# Fitting a nanobody to ribonuclease VapC

How can a binder cover an oily patch while satisfying the charged groups around it? That is the problem at this site on VapC, a bacterial ribonuclease, where helices bearing leucines lie beside loops rich in aspartate and arginine. Burying a leucine is generally favorable, but a charge that loses its water needs a new partner.

Target sequence: MIAIDTNVLLRYLLRDDEGQAERARRVIEGGERVLITDVVLAETVWTLAGRRYRATRADLIDLIHNLLQDANLRFEDDEVVWSALQAYRRTEADFADALIACKAEKLAAAGDELSTVYTFDDVALQLPGTAKP

Starting nanobody: QVQLQESGGGLVQAGGSLRLSCAASGYTVSTGSMGWYRQAPGKEREFVAAIYRNGVTNYADSVKGRFTISRDNAKNTVYLQMNSLKPEDTAVYYCAAGEGFYFPKAYWGQGTQVTVSS

Predicted complex (target, then binder):
Amino acid sequence: MIAIDTNVLLRYLLRDDEGQAERARRVIEGGERVLITDVVLAETVWTLAGRRYRATRADLIDLIHNLLQDANLRFEDDEVVWSALQAYRRTEADFADALIACKAEKLAAAGDELSTVYTFDDVALQLPGTAKP
Amino acid sequence: QVQLQESGGGLVQAGGSLRLSCAASGYTVSTGSMGWYRQAPGKEREFVAAIYRNGVTNYADSVKGRFTISRDNAKNTVYLQMNSLKPEDTAVYYCAAGEGFYFPKAYWGQGTQVTVSS
């Protein structure tokens, strides 16, 4: 199993660089299982939503859904990413906030050491298990 | 079924111009991202230009200022205007249609040959 960084994933998704796009494709489609960590996924979504690419919420939902359905891609915890995607669909929160909340909830349930995700962001308060400090 | 049909390739002298067209069926060019790629003999397919669904464009450094990507939503067609052509632009040019905003499982045309002679 290999892992990739955000730039490799973006070159693969966008195919927008003369040299790097084909090299990214060969790595990702080269037969090894590919790990996308939570940091890489969140940064990818953030970058695509930014001023350069201006992907819509609907575009990002489709992207995350398709990445989860790709048999060659692996995540830190597929259930956390699926739950974050559903929270992202049902709220106005950013995907990173949904991922934070869902990951925290999964860890709290496993160890009983974490019960609340604190945030100053009013939109993030739509997410389960969140509160203002 | 998505189908992409490239046209407009051919033989041209260095310094000349060509306009490539990519007519789409089963795919609406105004709602997706479209791109042009090229493959020279013995080389990997490489990026040339893209137009994303929101109208943002991107170009390979080797073609900036010479090539222009555009689309005509009424004709469901994407264009590549190629000016100041060089022998190194000789390649098979492929149209690609992205799956929504992004390209990794894109639909591809069959390609059109562009040959630039000195």

All structures and changes in binding described here are computed, and none is measured. Residues are numbered sequentially along each chain, without an antibody numbering scheme.

At the start, the binder's CDR3 loop lays Phe101, Tyr102, Phe103 and Pro104 across the region around target Leu13, Leu14 and Leu63. Its CDR2 loop meets target Asp16, Tyr53 and Asp59, while its framework lies along target Arg15 to Glu18. Every mutation is in the binder, and each design is built on, and compared with, the best design so far.

## CDR3 and the leucine patch

Problem: What happens when two CDR3 rings become branched chains, with Tyr102→Ile and Phe103→Leu?

Solution: Predicted affinity is lower. Binder Tyr102 rests against target Leu13 and Leu63 and hydrogen-bonds to Asn66, while binder Phe103 covers target Arg15 and bonds backbone to backbone with Leu13. Isoleucine cannot supply the hydroxyl's bond, which may matter, but the mutant has no reliable modelled pose to inspect.

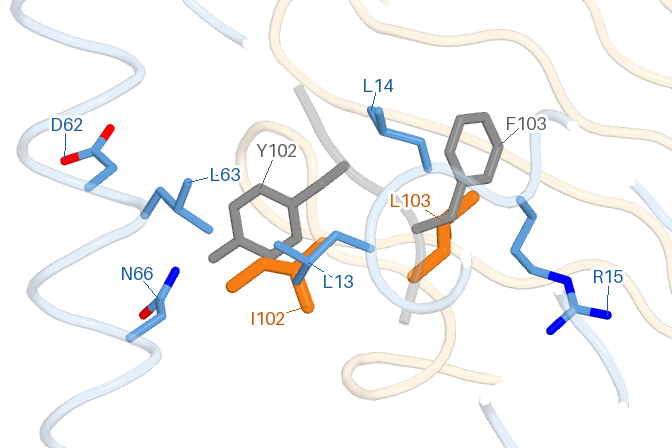
Tyr102→Ile and Phe103→Leu near target Leu13, Arg15, Leu63 and Asn66, with old side chains gray, new ones orange and target residues blue. Dashes in these pictures mark polar contacts in a single prediction; some don't hold up in repeat predictions, and the text doesn't count them.

Problem: How does Tyr102→Phe fare together with Phe103→Ser?

Solution: The calculation disfavors the pair. Binder position 102 keeps its ring but loses the hydroxyl that can bond to target Asn66, and serine offers little surface to lay against target Arg15. With the new pose uncertain, neither loss can be singled out.

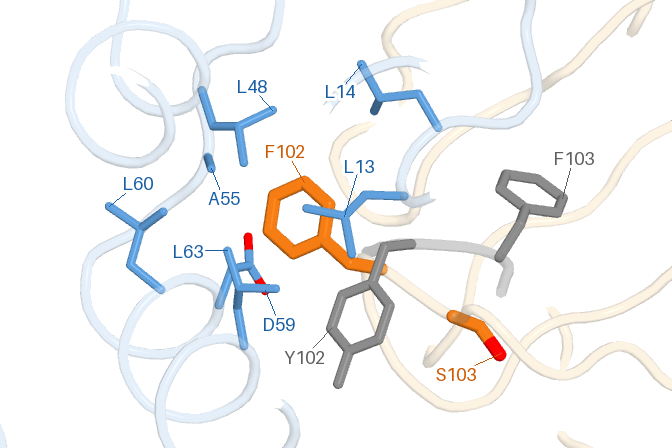
Tyr102→Phe and Phe103→Ser, with target Leu13, Leu14, Leu48 and Leu63.

Problem: Suppose each loop gains a ring, through Asn54→Tyr and Pro104→Tyr. What follows?

Solution: The predicted effect is negative. Binder Asn54 hydrogen-bonds to the backbone of target Tyr53, and binder Pro104 nestles against target Tyr12 and Leu13. Tyrosine may be too bulky for either place, though no dependable structure shows this.

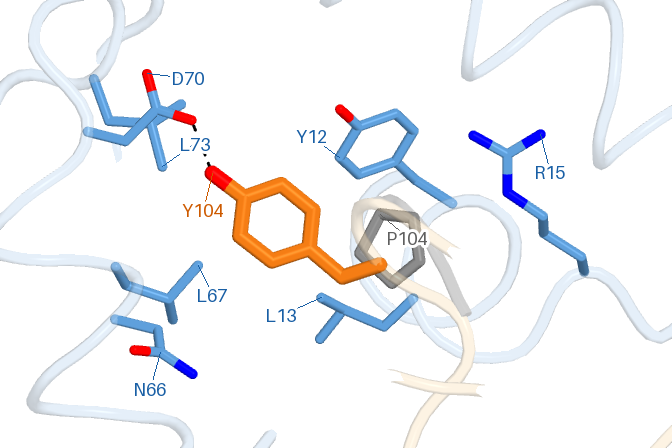
Pro104→Tyr beside target Tyr12, Leu13 and Arg15.

Problem: What if CDR3 is trimmed, with Phe103→Gly and Pro104→Ala?

Solution: This design is disfavored by the calculation. Glycine removes the ring lying on target Arg15, and alanine replaces the rigid proline beside target Tyr12 and Leu13. Together they may leave the loop too flexible, but its placement is unresolved.

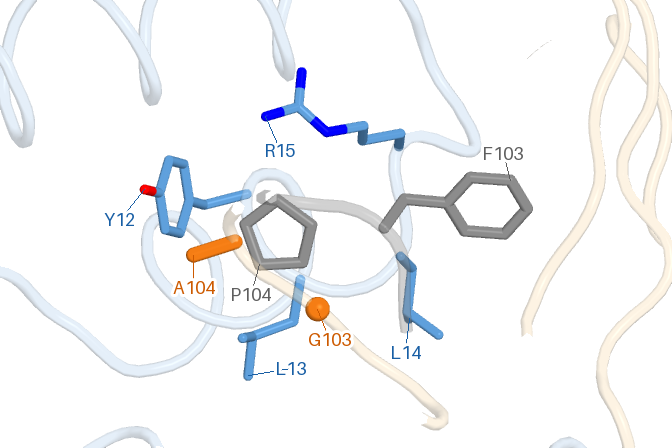
Phe103→Gly and Pro104→Ala along target Tyr12, Leu13, Leu14 and Arg15.

Problem: Which way does the prediction move with Phe101→Tyr and Phe103→Ile?

Solution: It moves toward lower affinity. Binder Phe101 sits among target Leu14, Tyr53, Ala55 and Asp59, where an added hydroxyl would need room and a partner. Isoleucine branches close to the main chain and might disturb the backbone bond to target Leu13. Without a trustworthy pose, both ideas remain conjecture.

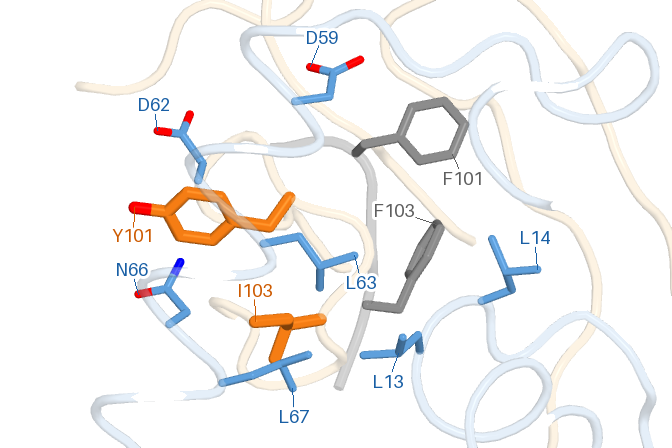
Phe101→Tyr and Phe103→Ile, with target Leu13, Leu14, Asp59 and Asn66.

Problem: What do Val56→Leu in CDR2 and Tyr102→Pro in CDR3 do?

Solution: Predicted affinity falls, so the starting nanobody remains the best design so far. Binder Val56 only grazes target Arg52, whereas binder Tyr102 engages target Leu13, Leu63 and Asn66. Proline, which removes the aromatic ring and constrains the backbone, seems the likelier cause, although the model settles on no clear arrangement.

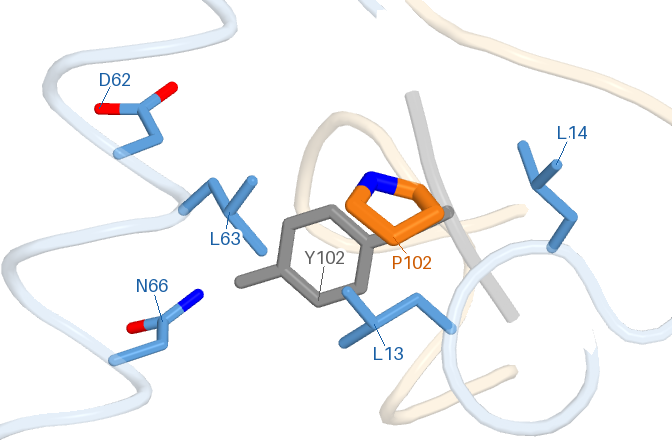
Tyr102→Pro facing target Leu13, Leu63 and Asn66.

## CDR2 and its neighbors in CDR3

Problem: What is the effect of Asn58→His combined with Tyr102→Phe?

Solution: Predicted affinity is higher, and this becomes the best design so far. At binder position 58, a hydrogen bond to target Asp16 gives way to one with the backbone of target Arg52, and the histidine leans on that residue and target Tyr53. Binder Phe102 gives up target Asn66, keeps Leu13 and Leu63, and adds Leu14, Leu48 and Asp59. Shedding the hydroxyl plausibly lets the ring settle among the leucines. The same mutation was disfavored alongside Phe103→Ser, so its partner matters.

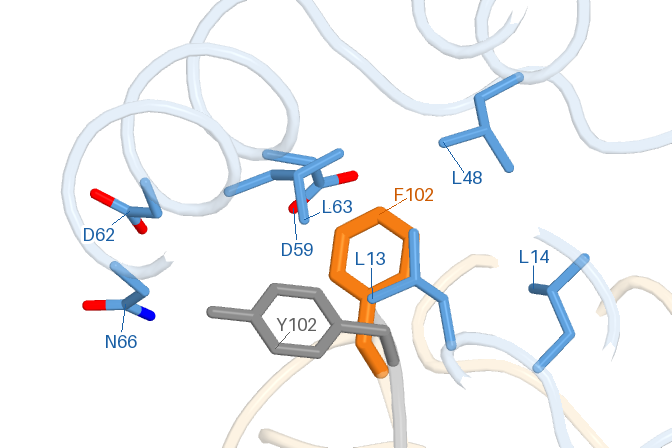
Tyr102→Phe among target Leu13, Leu14, Leu48, Asp59 and Leu63.

Problem: How does the binder respond to Tyr52→Phe with the reversal His58→Asn?

Solution: The calculation favors this design, and both mutations are carried forward. Binder Phe52 keeps the tyrosine's contacts with target Leu14 and Tyr53 and also reaches Asp16. Binder Asn58 leaves target Arg52 and Tyr53 to hydrogen-bond with both the side chain and backbone of Asp16. Histidine is thus dispensable, and the two new residues may fit around the aspartate better as a pair.

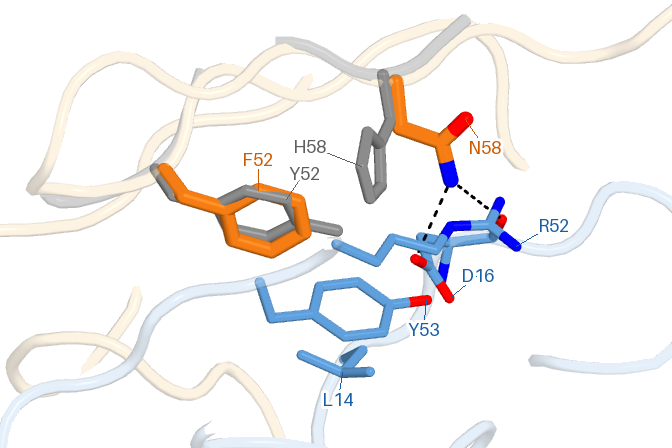
Tyr52→Phe and His58→Asn, with target Leu14, Asp16, Arg52 and Tyr53.

Problem: What if the same positions turn aliphatic, with Phe52→Leu and Asn58→Ile?

Solution: Predicted affinity is far lower. Isoleucine's side chain cannot hydrogen-bond to target Asp16, and leucine lacks the flat face that meets target Leu14 and Tyr53. No convincing pose emerges, but covering a carboxylate with hydrocarbon is expected to be costly.

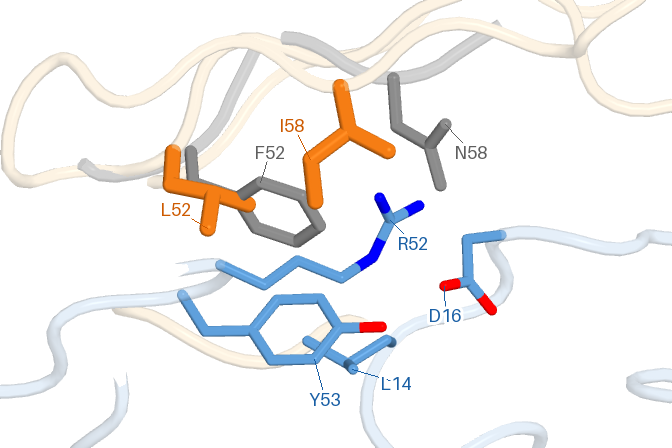
Phe52→Leu and Asn58→Ile near target Leu14, Asp16 and Tyr53.

Problem: What comes of enlarging two rings, with Phe52→Trp and Phe102→Trp?

Solution: The predicted effect is strongly negative. Both binder phenylalanines touch target Leu14, and binder Phe102 is also surrounded by target Leu13, Leu48 and Leu63. An indole may overfill either space, though the mutant cannot be placed with confidence.

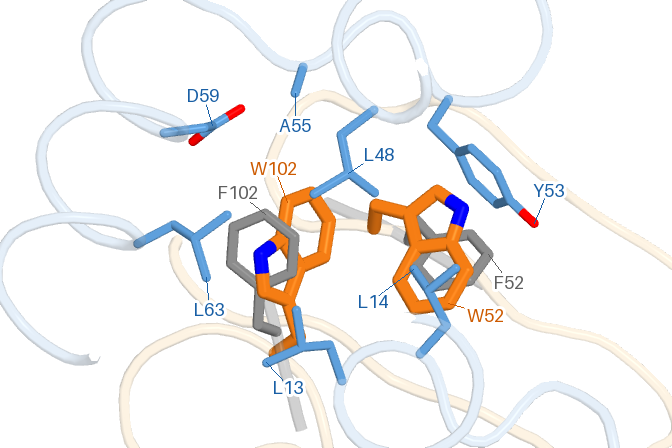
Phe52→Trp and Phe102→Trp, with target Leu14, Leu48, Tyr53 and Leu63.

Problem: How do Arg53→Leu and Phe102→Ile change the prediction?

Solution: They are heavily disfavored by the calculation. The binder loses both the arginine that forms a salt bridge with target Asp59 and the ring seated among the target's leucines. The resulting pose is too uncertain to show which matters more.

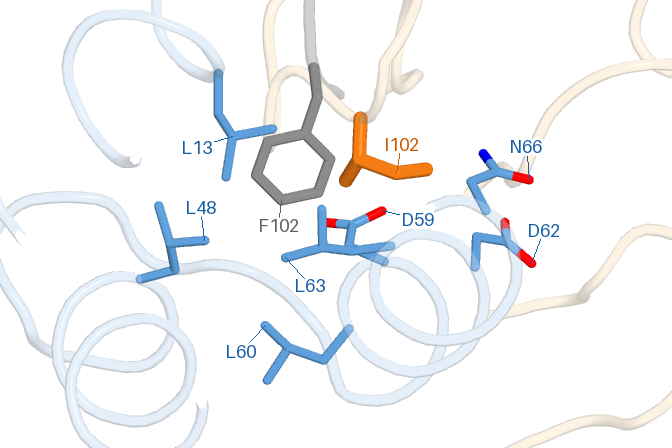
Phe102→Ile near target Leu13, Leu48, Asp59 and Leu63.

Problem: And if Arg53→Leu is paired with Pro104→Met?

Solution: Predicted affinity is essentially unchanged, and neither mutation is kept. Binder Leu53 merely brushes target Asp59, so the salt bridge is gone. Binder Met104 retains proline's contacts with target Tyr12 and Leu13 and adds a hydrogen bond from its backbone to target Arg15. Either the bridge contributes little or methionine offsets its loss. The first reading would implicate Phe102→Ile in the previous design.

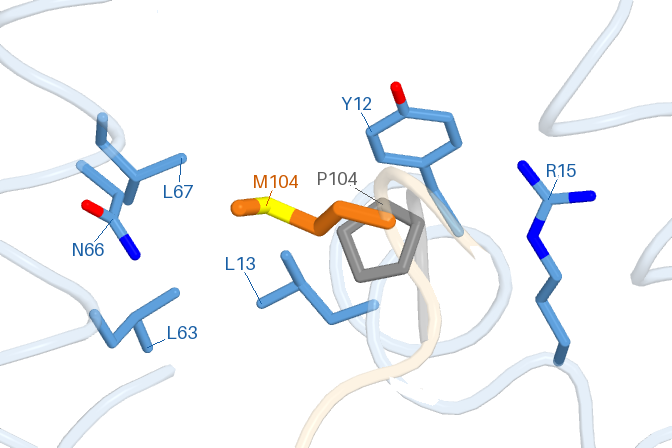
Pro104→Met beside target Tyr12, Leu13 and Arg15.

## The CDR3 backbone along target Leu13

Problem: What results from Phe103→Leu together with Pro104→Ala?

Solution: The predicted effect is positive, making this the best design so far. Binder Leu103 drops the ring's contacts with target Leu14 and Arg15 but preserves the backbone bond to Leu13. Binder Ala104 still touches target Tyr12 and Leu13 and forms its own backbone bond with Leu13. Unlike proline, alanine has an amide hydrogen to donate, which may help. Yet each mutation appeared earlier in a disfavored pair, so any benefit seems to depend on context.

Elsewhere, binder Trp108, Phe47 and Asn58 gain packing against target Arg15, Glu18 and Asp16, respectively. Binder Glu46 eases off target Glu18, and binder Phe102 off target Asp59.

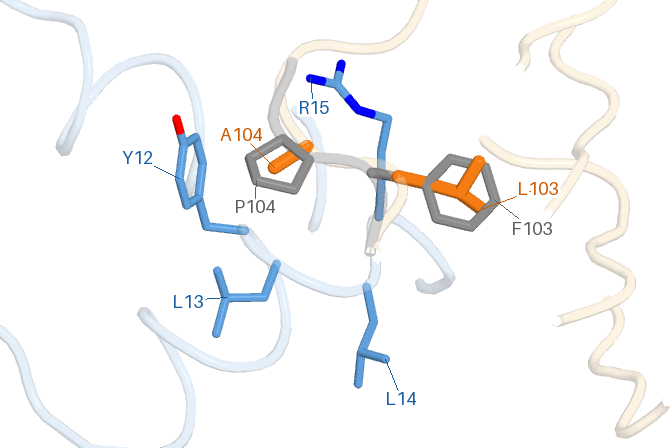
Phe103→Leu and Pro104→Ala along target Tyr12, Leu13, Leu14 and Arg15.

## The rings around target Leu14 and Tyr53

Problem: What happens when ring and branched chain trade places, with Phe101→Leu and Leu103→Phe?

Solution: Predicted affinity drops sharply. Binder Phe101 lies against target Tyr53, Ala55 and Asp59, while binder Leu103 holds target Leu13 through its backbone. Since earlier favored designs carry Phe103, suspicion falls on the loss of the ring at 101, but there is no reliable pose to confirm it.

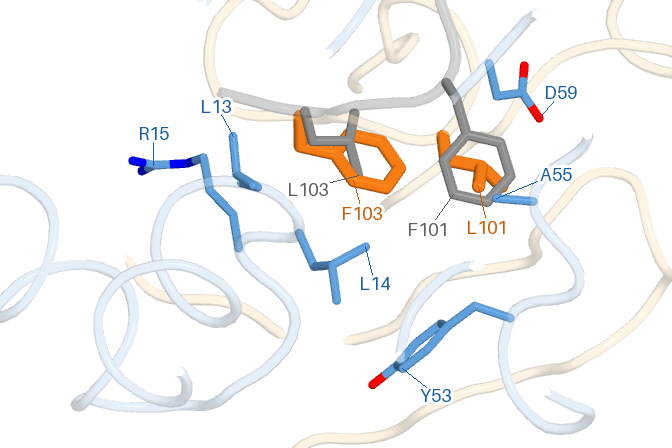
Phe101→Leu and Leu103→Phe, with target Leu13, Arg15, Tyr53 and Ala55.

Problem: How about Asn54→Ile with Phe101→Ser?

Solution: The calculation strongly disfavors them. Binder Asn54 now hydrogen-bonds to the backbone of target Tyr53 and Arg54, which isoleucine's side chain cannot do. Serine is probably too small to span target Tyr53, Ala55 and Asp59. Both mutations may loosen the hold on one target loop, although the new geometry is undetermined.

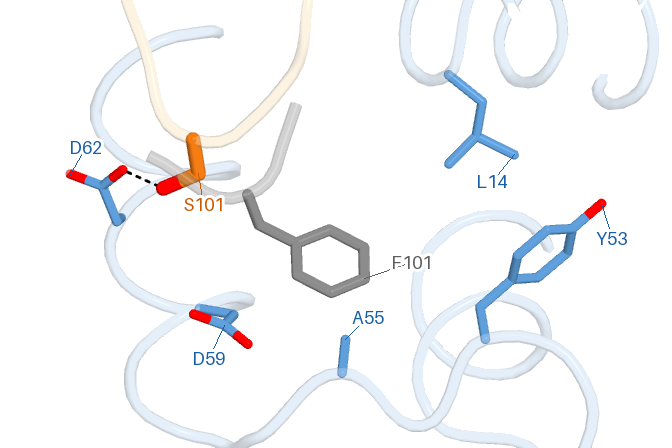
Phe101→Ser facing target Tyr53, Ala55 and Asp59.

Problem: What if two positions stay aromatic, through Phe52→Trp and Phe101→Tyr?

Solution: Predicted affinity is much lower, and the modelled binder shifts. Its Trp52 keeps target Leu14 but loses Asp16 and Tyr53. Its Tyr101 leaves target Tyr53, Ala55 and Asp59 for Leu13, Asn66 and Leu67, bonding to the backbone of Asn66.

In the framework, binder Glu44 loses its salt bridge to target Arg26, and binder Arg45 nears the like-charged target Arg15. New packing on target Glu18 and relief of some repulsion between glutamates apparently fail to compensate.

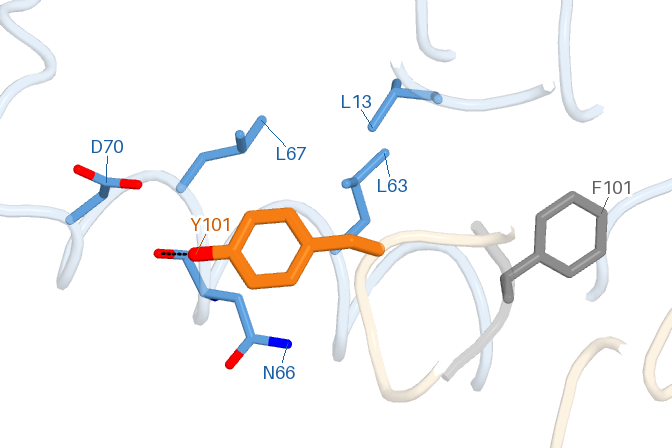
Phe101→Tyr near target Leu13, Asn66 and Leu67, with the old binder overlaid on the new pose.

Problem: What should we expect from Asn58→Asp and Phe101→Trp?

Solution: The predicted effect is large and negative. Aspartate puts a negative charge where a neutral amide bonds to target Asp16, and tryptophan may crowd target Tyr53 and Ala55. Repulsion and crowding are both inferences, since the model yields no firm placement.

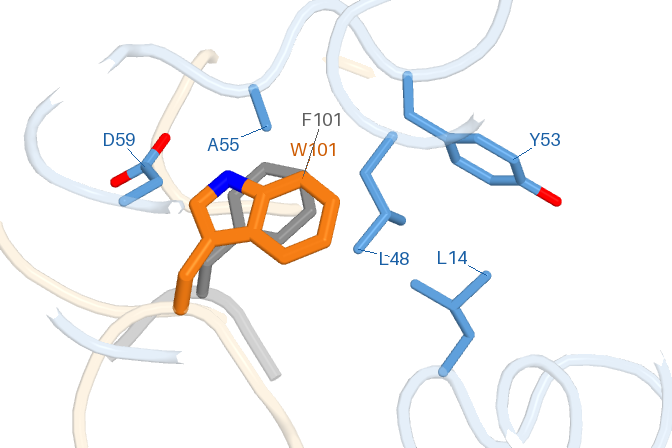
Phe101→Trp, with target Leu14, Tyr53, Ala55 and Asp59.

Problem: Where do Phe52→Arg and Phe102→Tyr take the design?

Solution: They take it to far lower predicted affinity. Binder Arg52 touches target Leu14 and bonds to its backbone but forfeits target Asp16 and Tyr53. Binder Tyr102 bonds to the backbone of target Asp59 and keeps Leu13 and Leu63, while losing Leu14 and Leu48. Again the salt bridge to target Arg26 breaks and binder Arg45 approaches target Arg15. The new hydrogen bonds seem a poor exchange for what is lost.

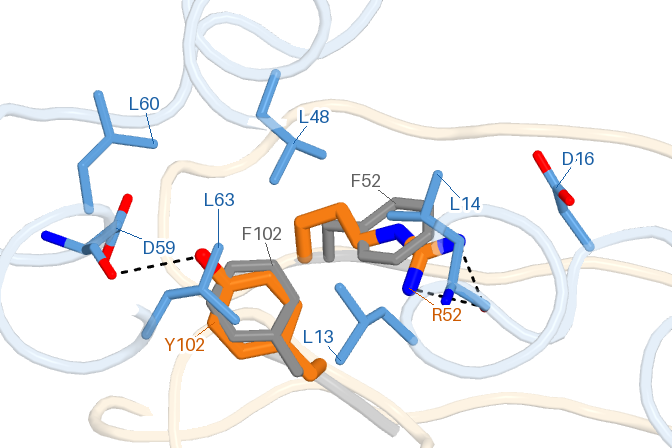
Phe52→Arg and Phe102→Tyr, with target Leu14, Asp16, Leu48 and Asp59.

## The whole interface

The best design overall carries Tyr52→Phe, Tyr102→Phe, Phe103→Leu and Pro104→Ala. The calculation favors it by a wide margin over the start and models its interface with confidence.

Final sequence: QVQLQESGGGLVQAGGSLRLSCAASGYTVSTGSMGWYRQAPGKEREFVAAIFRNGVTNYADSVKGRFTISRDNAKNTVYLQMNSLKPEDTAVYYCAAGEGFFLAKAYWGQGTQVTVSS

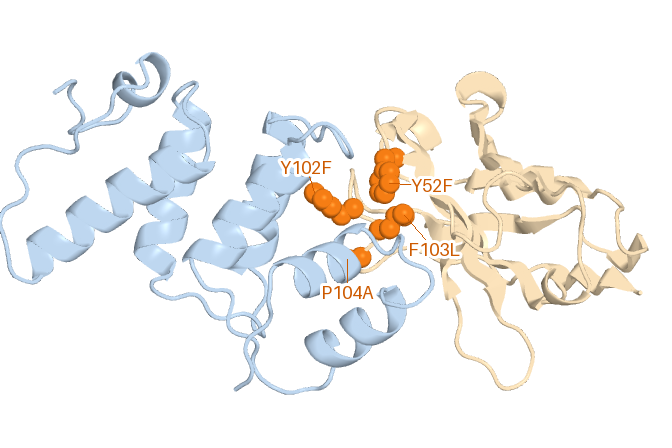
The final complex, with the target pale blue, the binder pale orange and side chains that differ from the start as orange spheres.

What does VapC want from a binder? The predictions favor phenylalanine at three binder positions: 102 among target Leu13, Leu14, Leu48 and Leu63; 101 against target Tyr53, Ala55 and Asp59; and 52 between target Leu14, Asp16 and Tyr53. Beside these rings, they favor leucine and alanine together at binder positions 103 and 104, both pairing their backbones with target Leu13.

Around this core, the favored design keeps neutral amides, with binder Asn58 bonding to target Asp16 and binder Asn54 to the backbone of target Tyr53 and Arg54. Framework Tyr37, Phe47 and Trp108 cover the target loop from Arg15 to Glu18. Binder Glu44, Arg53 and Lys105 form salt bridges with target Arg26, Asp59 and Asp70, respectively, though no design isolates their value.

The predictions disfavor designs that enlarge the three rings, replace them with nonaromatic side chains or add polar groups to them, as well as those placing isoleucine or aspartate opposite target Asp16. Because the mutations come in pairs, these preferences are firmer for the combinations than for any single residue.